Biochemist: Which surface of the target does this nanobody cover? The target is a nuclear transport factor 2 family protein from Paenibacillus.

Target sequence: MADGIAGKEDFVITCEEDCGNAPKKELLKRLHIALAGMDTQFMNENFTDGIQMSYVGERIVHGKDQVIESLCQVKYGKTAELHIHHLITHGSTGAADGILVFDDRKRLAFCNVYRFSSTLNAAKIKEITSYFIPLSE

Starting nanobody: QVQLQESGGGLVQAGGSLRLSCAASGNTSSIFYMGWYRQAPGKEREFVAGIFLVFTDYADSVKGRFTISRDNAKNTVYLQMNSLKPEDTAVYYCAAGKGRGKVDYWGQGTQVTVSS

The predicted pose of the binder on its target:
Amino acid sequence: MADGIAGKEDFVITCEEDCGNAPKKELLKRLHIALAGMDTQFMNENFTDGIQMSYVGERIVHGKDQVIESLCQVKYGKTAELHIHHLITHGSTGAADGILVFDDRKRLAFCNVYRFSSTLNAAKIKEITSYFIPLSE
Amino acid sequence: QVQLQESGGGLVQAGGSLRLSCAASGNTSSIFYMGWYRQAPGKEREFVAGIFLVFTDYADSVKGRFTISRDNAKNTVYLQMNSLKPEDTAVYYCAAGKGRGKVDYWGQGTQVTVSS
């Protein structure tokens, strides 16, 4: 059970049993918690300066500040729940899919594919490819 | 179910500015798209601007003059209208829905009148 640090997340978090069994998996889990809670300092520390984010079907956003700003627009309010369904890493590539639930009960499915700057544990994220799908009630 | 409340319309001289607001209330769980449409007398309702996720779209006739923005925490959309022209005169309707450009709900409209 989480201690007082976990009390800073005001939302429910679920993740598969093996969701943190590798350093890059743990990083991606923490990243998704940061995205859901708008922890922009965590993003700023873990993105390369030249990070590129592709919102599939629409546009590519370049640069750390611009990517972080665009991620604020995906968040449709206060997060109530984050469900990470699958979280996979191999070499310098990772992916996670799941659902965000907001306080007005909006549900947004996501699939995010990440490229890291290297295979090293301290590598930063240099590229994100994202699919977002609104879900019906 | 969902109510859309527009505000900010009025009378303004050509070259002036207005800022429209639209707040969504009720069961907003399916509202991912919000946008503005307008209808001049005797004309069909036409798209002005829309916002969905990180995407903004504008009709060619308003690009560079109008800016759409959204406050997600309040389910509110805004339309900043600058460099207004008499041909911008219309009733402006707020629209909302689940999919990009798909309107499930309409507001009652707010009149914008641009005098020359």

Structural biologist: It covers several strands, the end of a helix and nearby loops. Target Y76, L108, F132 and P134 offer a largely hydrophobic patch to binder F32, F52 and L53. To one side, binder V54 and F55 meet target Y55; to the other, CDR1 meets target D104, R105 and K106. Numbering is sequential along each chain, not by an antibody scheme. Every structure and binding outcome here is a computational prediction, not a measurement.

Biochemist: Do the binder substitutions F52V and F55K strengthen or weaken the complex?

Structural biologist: They are predicted to weaken it greatly, leaving no reliable pose. In CDR2, F52 rests on target P134, and F55 on target Y55 and E58. Losing both rings probably removes useful packing, though I cannot separate their effects.

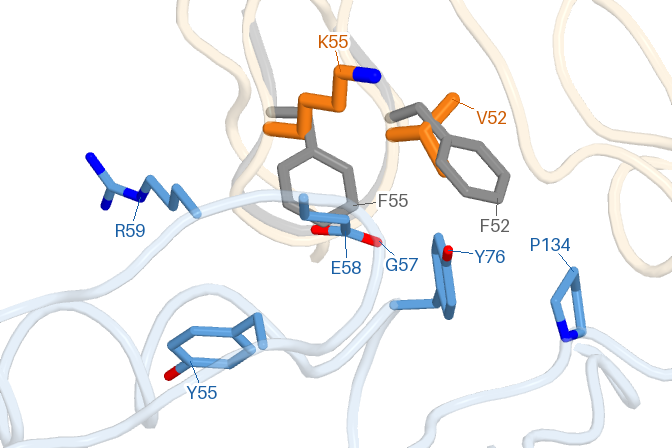
F52V and F55K near target Y55, E58 and P134, with old side chains gray, new ones orange and target residues blue. Each close-up shows one of several predicted models, with close polar atoms joined by dashes; the text follows the consensus of the predictions, so the two can differ.

Biochemist: Do S29K and R100S give better affinity than the running best, our starting design?

Structural biologist: No, far poorer predicted affinity, with no dependable placement. Lysine would bring positive charge beside target R105, which S29 touches, while serine cannot keep the salt bridge from R100 in CDR3 to target E58. Either could hurt.

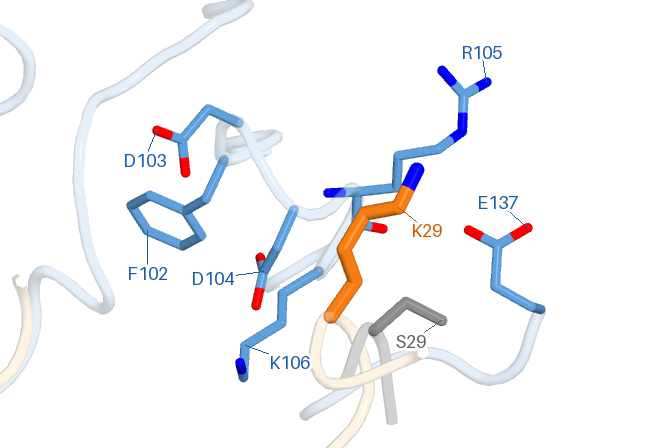
S29K laid onto the earlier pose, near target D104, R105 and K106.

Biochemist: How would you categorise I31V, G99R and D104S?

Structural biologist: Strongly affinity-reducing in the prediction. The binder shifts: the backbone of residue 31 bonds to target R59 instead of K106, and R99 grazes target E69 and Q73. Neither G99 nor binder D104 has a steady contact beforehand, and S104 makes none, so the contacts leave the shift unexplained.

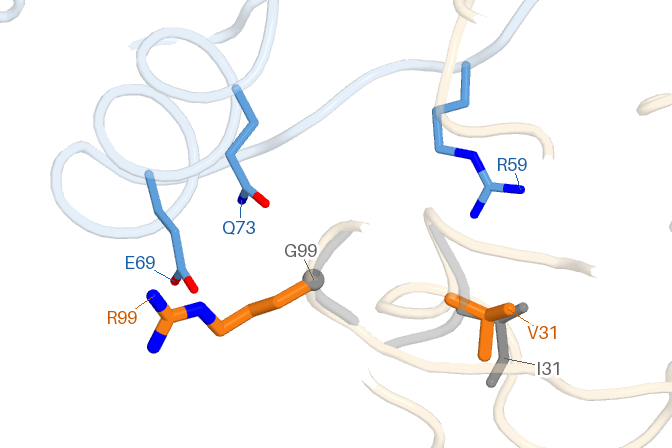
I31V and G99R near target R59, E69 and Q73, with the old binder laid onto the new pose.

Biochemist: Would you expect S29R, V54P and R100G to help engagement?

Structural biologist: No, they should hinder it severely, and no convincing pose emerges. V54 touches target Y55 and Q73 and makes a backbone hydrogen bond to target R59, which proline might disrupt. The variant also puts positive charge by target R105 and removes the salt bridge.

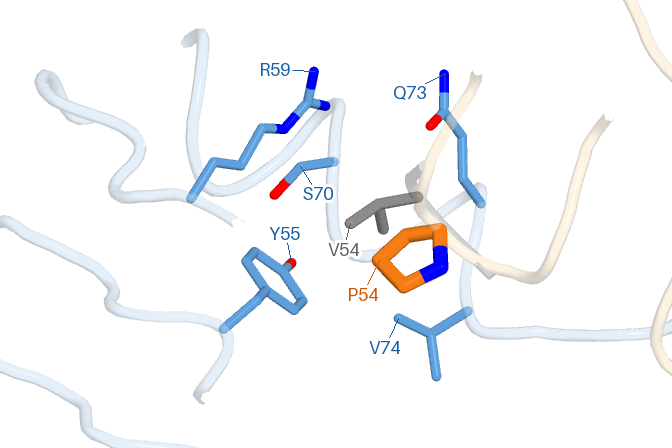
V54P laid onto the earlier pose, among target Y55, R59 and Q73.

Biochemist: Good or bad for binding: S29L?

Structural biologist: Bad, by prediction. S29 lies against target R105, whereas L29 only brushes target R59 in a different pose. Since even an uncharged replacement does this, I infer that the site favors a small side chain.

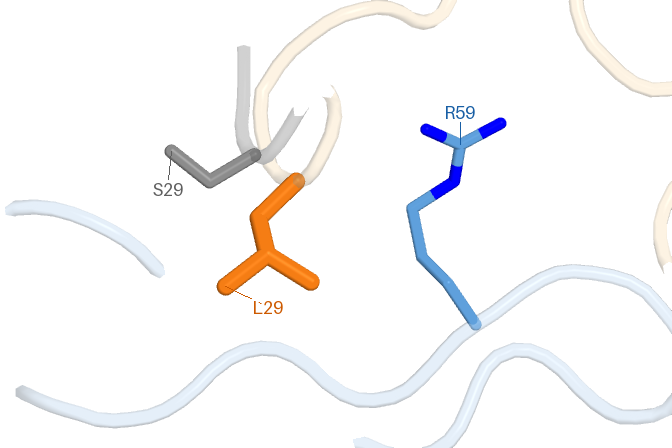
S29L beside target R59, with the old binder laid onto the new pose.

Biochemist: What is the binding consequence of F32Q, F52Y and F55Y?

Structural biologist: Greatly reduced predicted binding, without a credible pose. F32 sits against target Y76, K106, L108 and P134, where polar glutamine seems a poor stand-in, though the hydroxyls added at 52 and 55 may also contribute.

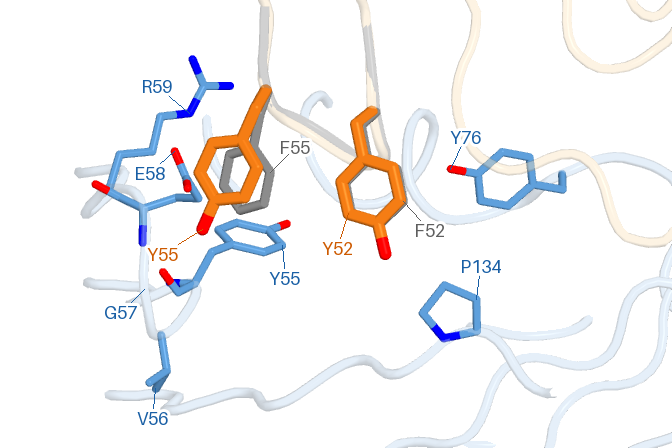
F52Y and F55Y laid onto the earlier pose, near target Y55, E58 and P134.

Biochemist: Does L53I strengthen or weaken the complex?

Structural biologist: Neither, as modelled, so L53 stays. Isoleucine keeps the packing and backbone bond with target Y76, but trades target L108 and F132 for V74. One hydrophobic contact apparently compensates for another.

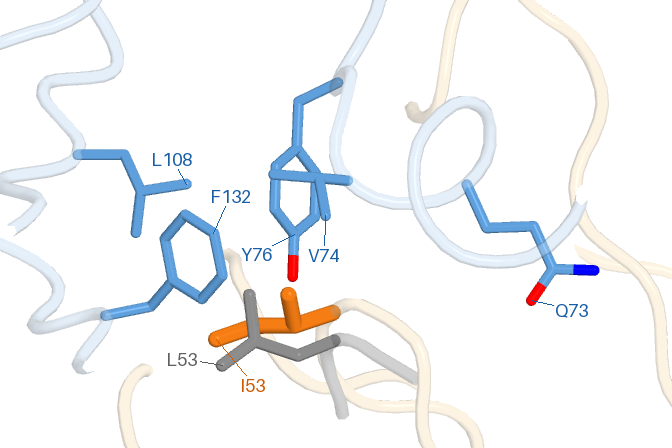
L53I among target V74, Y76, L108 and F132.

Biochemist: Do I31V, T56A and G99R give better affinity than the running best?

Structural biologist: Yes, better predicted affinity, and this variant becomes the running best. V31 keeps the backbone bond to target K106, and R99 has no steady contact. Unlike T56, A56 bonds through its backbone to target R59, as V54 stops doing so, and F55 gains packing against target R59 and V61. The earlier variant with I31V and G99R had D104S instead of T56A, so T56A may help, D104S may harm, or both.

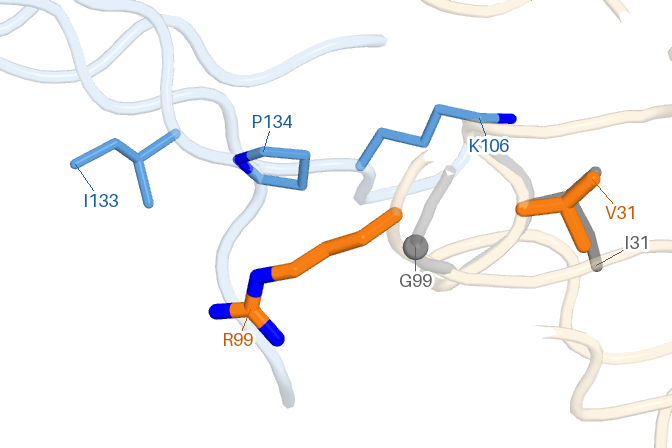
I31V and G99R with target K106, I133 and P134.

Biochemist: How would you categorise F32Y with F52Y?

Structural biologist: Affinity-reducing, by prediction. Y32 adds hydrogen bonds to the backbone of target R107 and L135 but loses the one to target Y76. Residue 52 moves from target P134 to E58, and A56 releases target R59. Accommodating the hydroxyls may cost more than the new bonds repay.

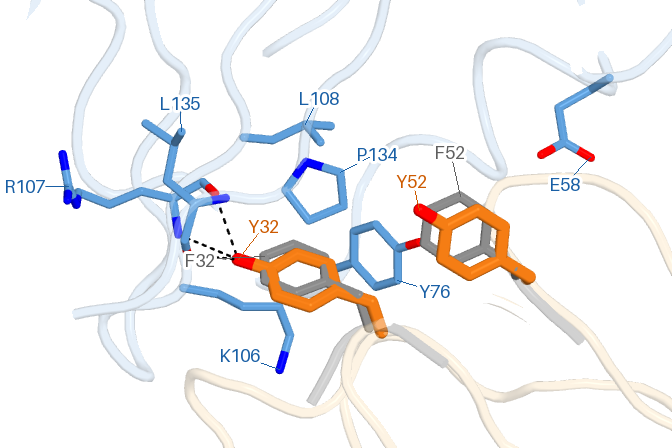
F32Y and F52Y with target E58, Y76, R107, P134 and L135.

Biochemist: Would you expect V54Q to help engagement?

Structural biologist: No, it should hinder it badly; the binder cannot be placed with confidence. V54 nestles among target Y55 and the helix residues S70, Q73 and V74. Glutamine is probably too long and polar for that niche.

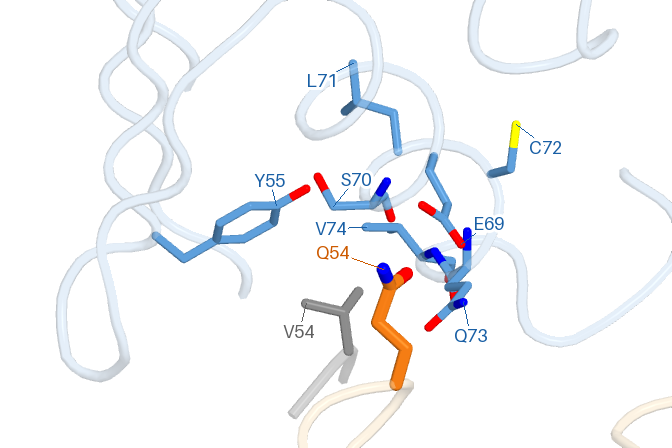
V54Q laid onto the earlier pose, among target Y55, S70, Q73 and V74.

Biochemist: Good or bad for binding: K98L?

Structural biologist: Good, as predicted, and it is carried forward. In CDR3, K98 touches target P134 and hydrogen-bonds to target S136. Leucine gives up that bond and packs against both, suggesting that nonpolar contact beside the proline ring is worth more than lysine's charged tip.

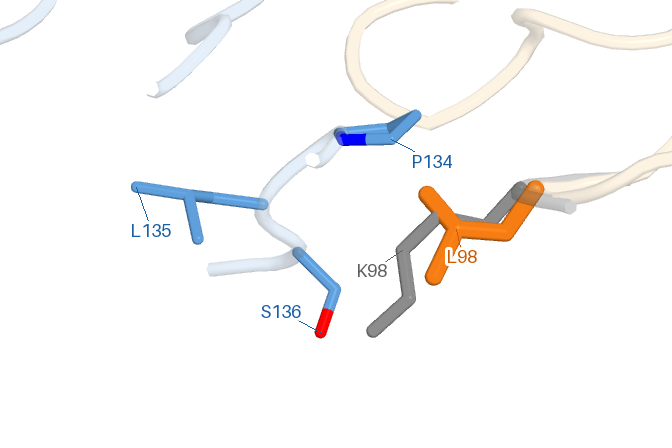
K98L beside target P134, L135 and S136.

Biochemist: What is the binding consequence of F32Y, A56W and R99L?

Structural biologist: Sharply reduced predicted binding. Y32 bonds to the backbone of target R107 but leaves target L108. W56 lies against target R59 and Q73 without alanine's backbone bond, and L99 lacks the bond that R99 now makes to the backbone of target P134. Binder L53, V54 and F55 also lose contacts, so the added bulk may unsettle CDR2.

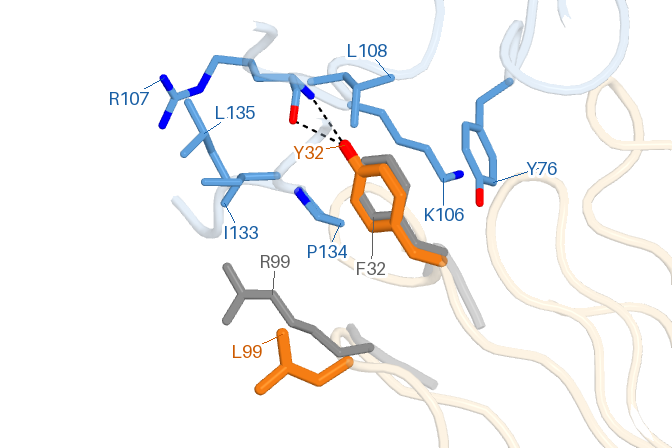
F32Y and R99L near target Y76, R107, L108 and P134.

Biochemist: Do S29R, V31Y and F55Y strengthen or weaken the complex?

Structural biologist: They weaken the modelled complex greatly, and no trustworthy pose remains. The larger CDR1 side chains could crowd target R105 and K106, while a hydroxyl could disturb the packing of residue 55 against target Y55, E58, R59 and V61.

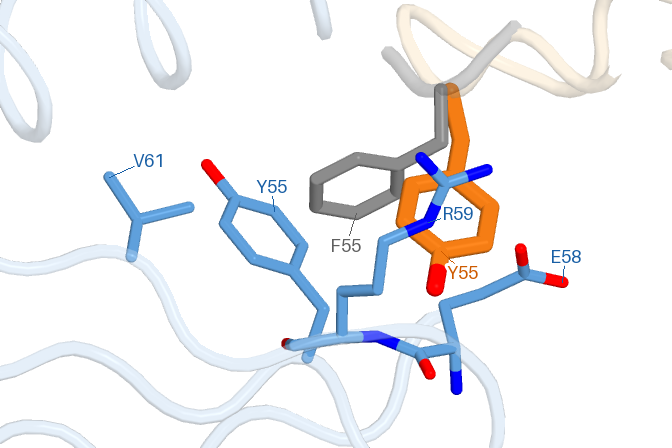
F55Y laid onto the earlier pose, near target Y55, E58, R59 and V61.

Biochemist: Do F55L and R99E give better affinity than the running best?

Structural biologist: Yes, better computed affinity, and both are kept. L55 retains only target E58 among phenylalanine's partners, and E99 loses the bond to target P134. Meanwhile L53 reaches target E58, and V54 leaves target Q73 and V74 for R59, taking back the backbone bond from A56. CDR2 may sit better this way, but the contacts do not clearly explain the gain or assign it to either substitution.

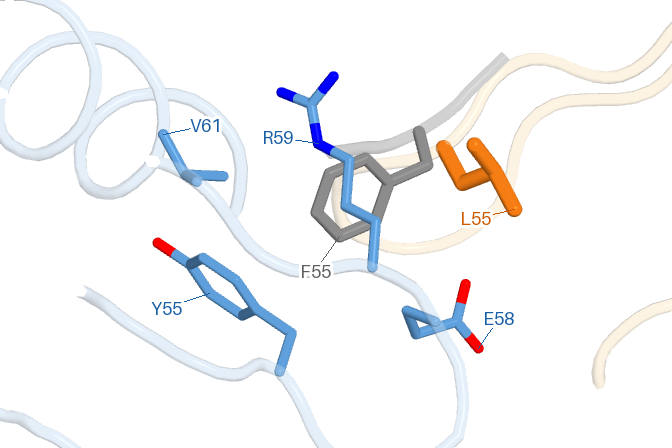
F55L near target Y55, E58, R59 and V61.

Biochemist: How would you categorise F32Y, V54A and L98I?

Structural biologist: Strongly affinity-reducing in the prediction, with the pose left uncertain. Alanine would offer less than valine to target Y55, R59 and S70. The hydroxyl at 32 and altered branching at 98 could also disturb packing around target P134.

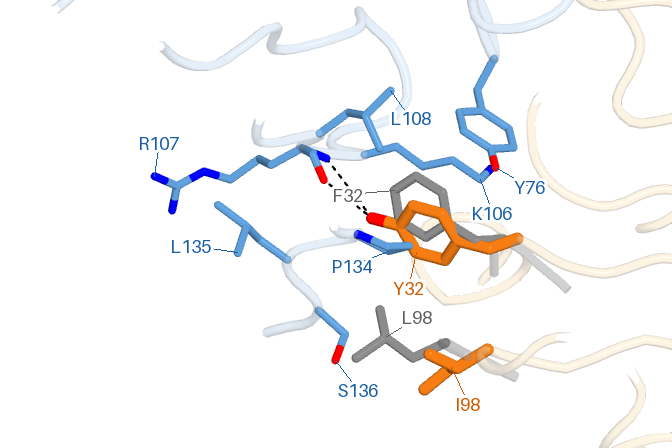
F32Y and L98I near target Y76, L108 and P134.

Biochemist: Would you expect T28E, L53M and V54N to help engagement?

Structural biologist: No, they should hinder it greatly, and no clear pose is found. T28 hydrogen-bonds to target D104, which glutamate would probably repel. Methionine changes the shape presented to target Y76 and F132, and asparagine makes position 54 polar.

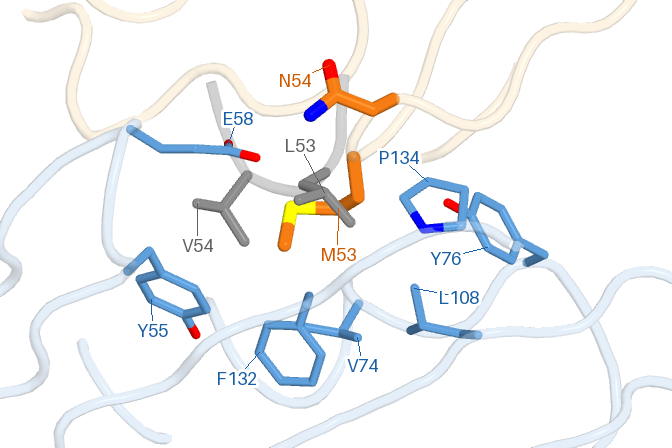
L53M and V54N near target Y55, Y76 and F132.

Biochemist: Good or bad for binding: T28I, V54P and L55R?

Structural biologist: Very bad, by prediction, with no reliable placement. Isoleucine lacks threonine's hydroxyl for bonding to target D104, and proline could distort CDR2. Arginine might pair with target E58, but would also approach the positive target R59.

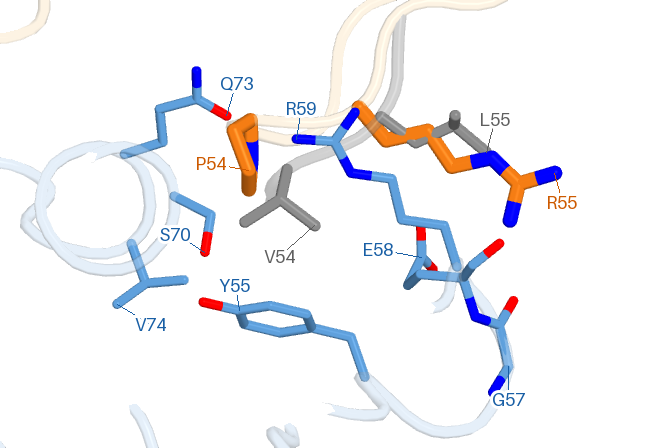
V54P and L55R laid onto the earlier pose, near target Y55, E58 and R59.

Biochemist: What is the binding consequence of V31I?

Structural biologist: Essentially unaltered predicted binding, so V31 stays. Both residues bond to target K106 through the backbone, which may be why the extra carbon matters little. That suggests I31V contributed little to the earlier gain.

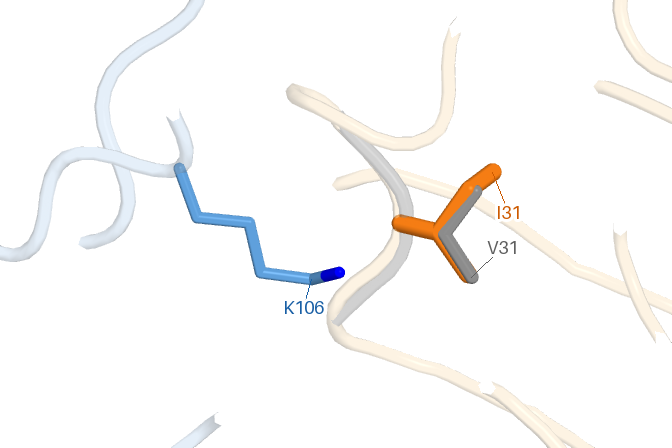
V31I beside target K106.

Biochemist: Which design is best overall?

Structural biologist: The one carrying I31V, F55L, T56A, K98L and G99E relative to the start. Its modelled interface is confident, and its predicted binding is far better.

Final nanobody: QVQLQESGGGLVQAGGSLRLSCAASGNTSSVFYMGWYRQAPGKEREFVAGIFLVLADYADSVKGRFTISRDNAKNTVYLQMNSLKPEDTAVYYCAAGLERGKVDYWGQGTQVTVSS

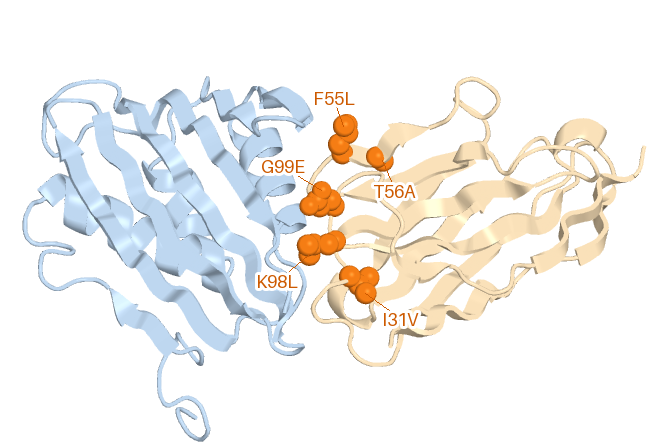
The whole final complex, with the target pale blue, the binder pale orange and side chains that differ from the start as orange spheres.

Biochemist: What does this target want from a binder?

Structural biologist: The predictions favor hydrophobic side chains over target Y76, L108, F132 and P134: phenylalanine at binder positions 32 and 52, leucine or isoleucine at 53, and leucine rather than lysine at 98. Position 54 suits compact, nonpolar valine against target Y55, while 55 needs no aromatic ring, at least alongside E99.

Around that core, the favored design keeps T28 bonded to target D104, small S29 against target R105, valine or isoleucine at 31, and R100 paired with target E58. Binder framework residues R70, N72 and N75 add hydrogen bonds, although their importance is untested.

The clearest things to avoid are leucine at 29 and glutamine at 54. Positive charge at 29, other replacements at 28 or 54, tyrosine at 32, 52 or 55, and loss of R100 also accompany poorer predicted binding, but only in combinations, so their individual costs remain uncertain.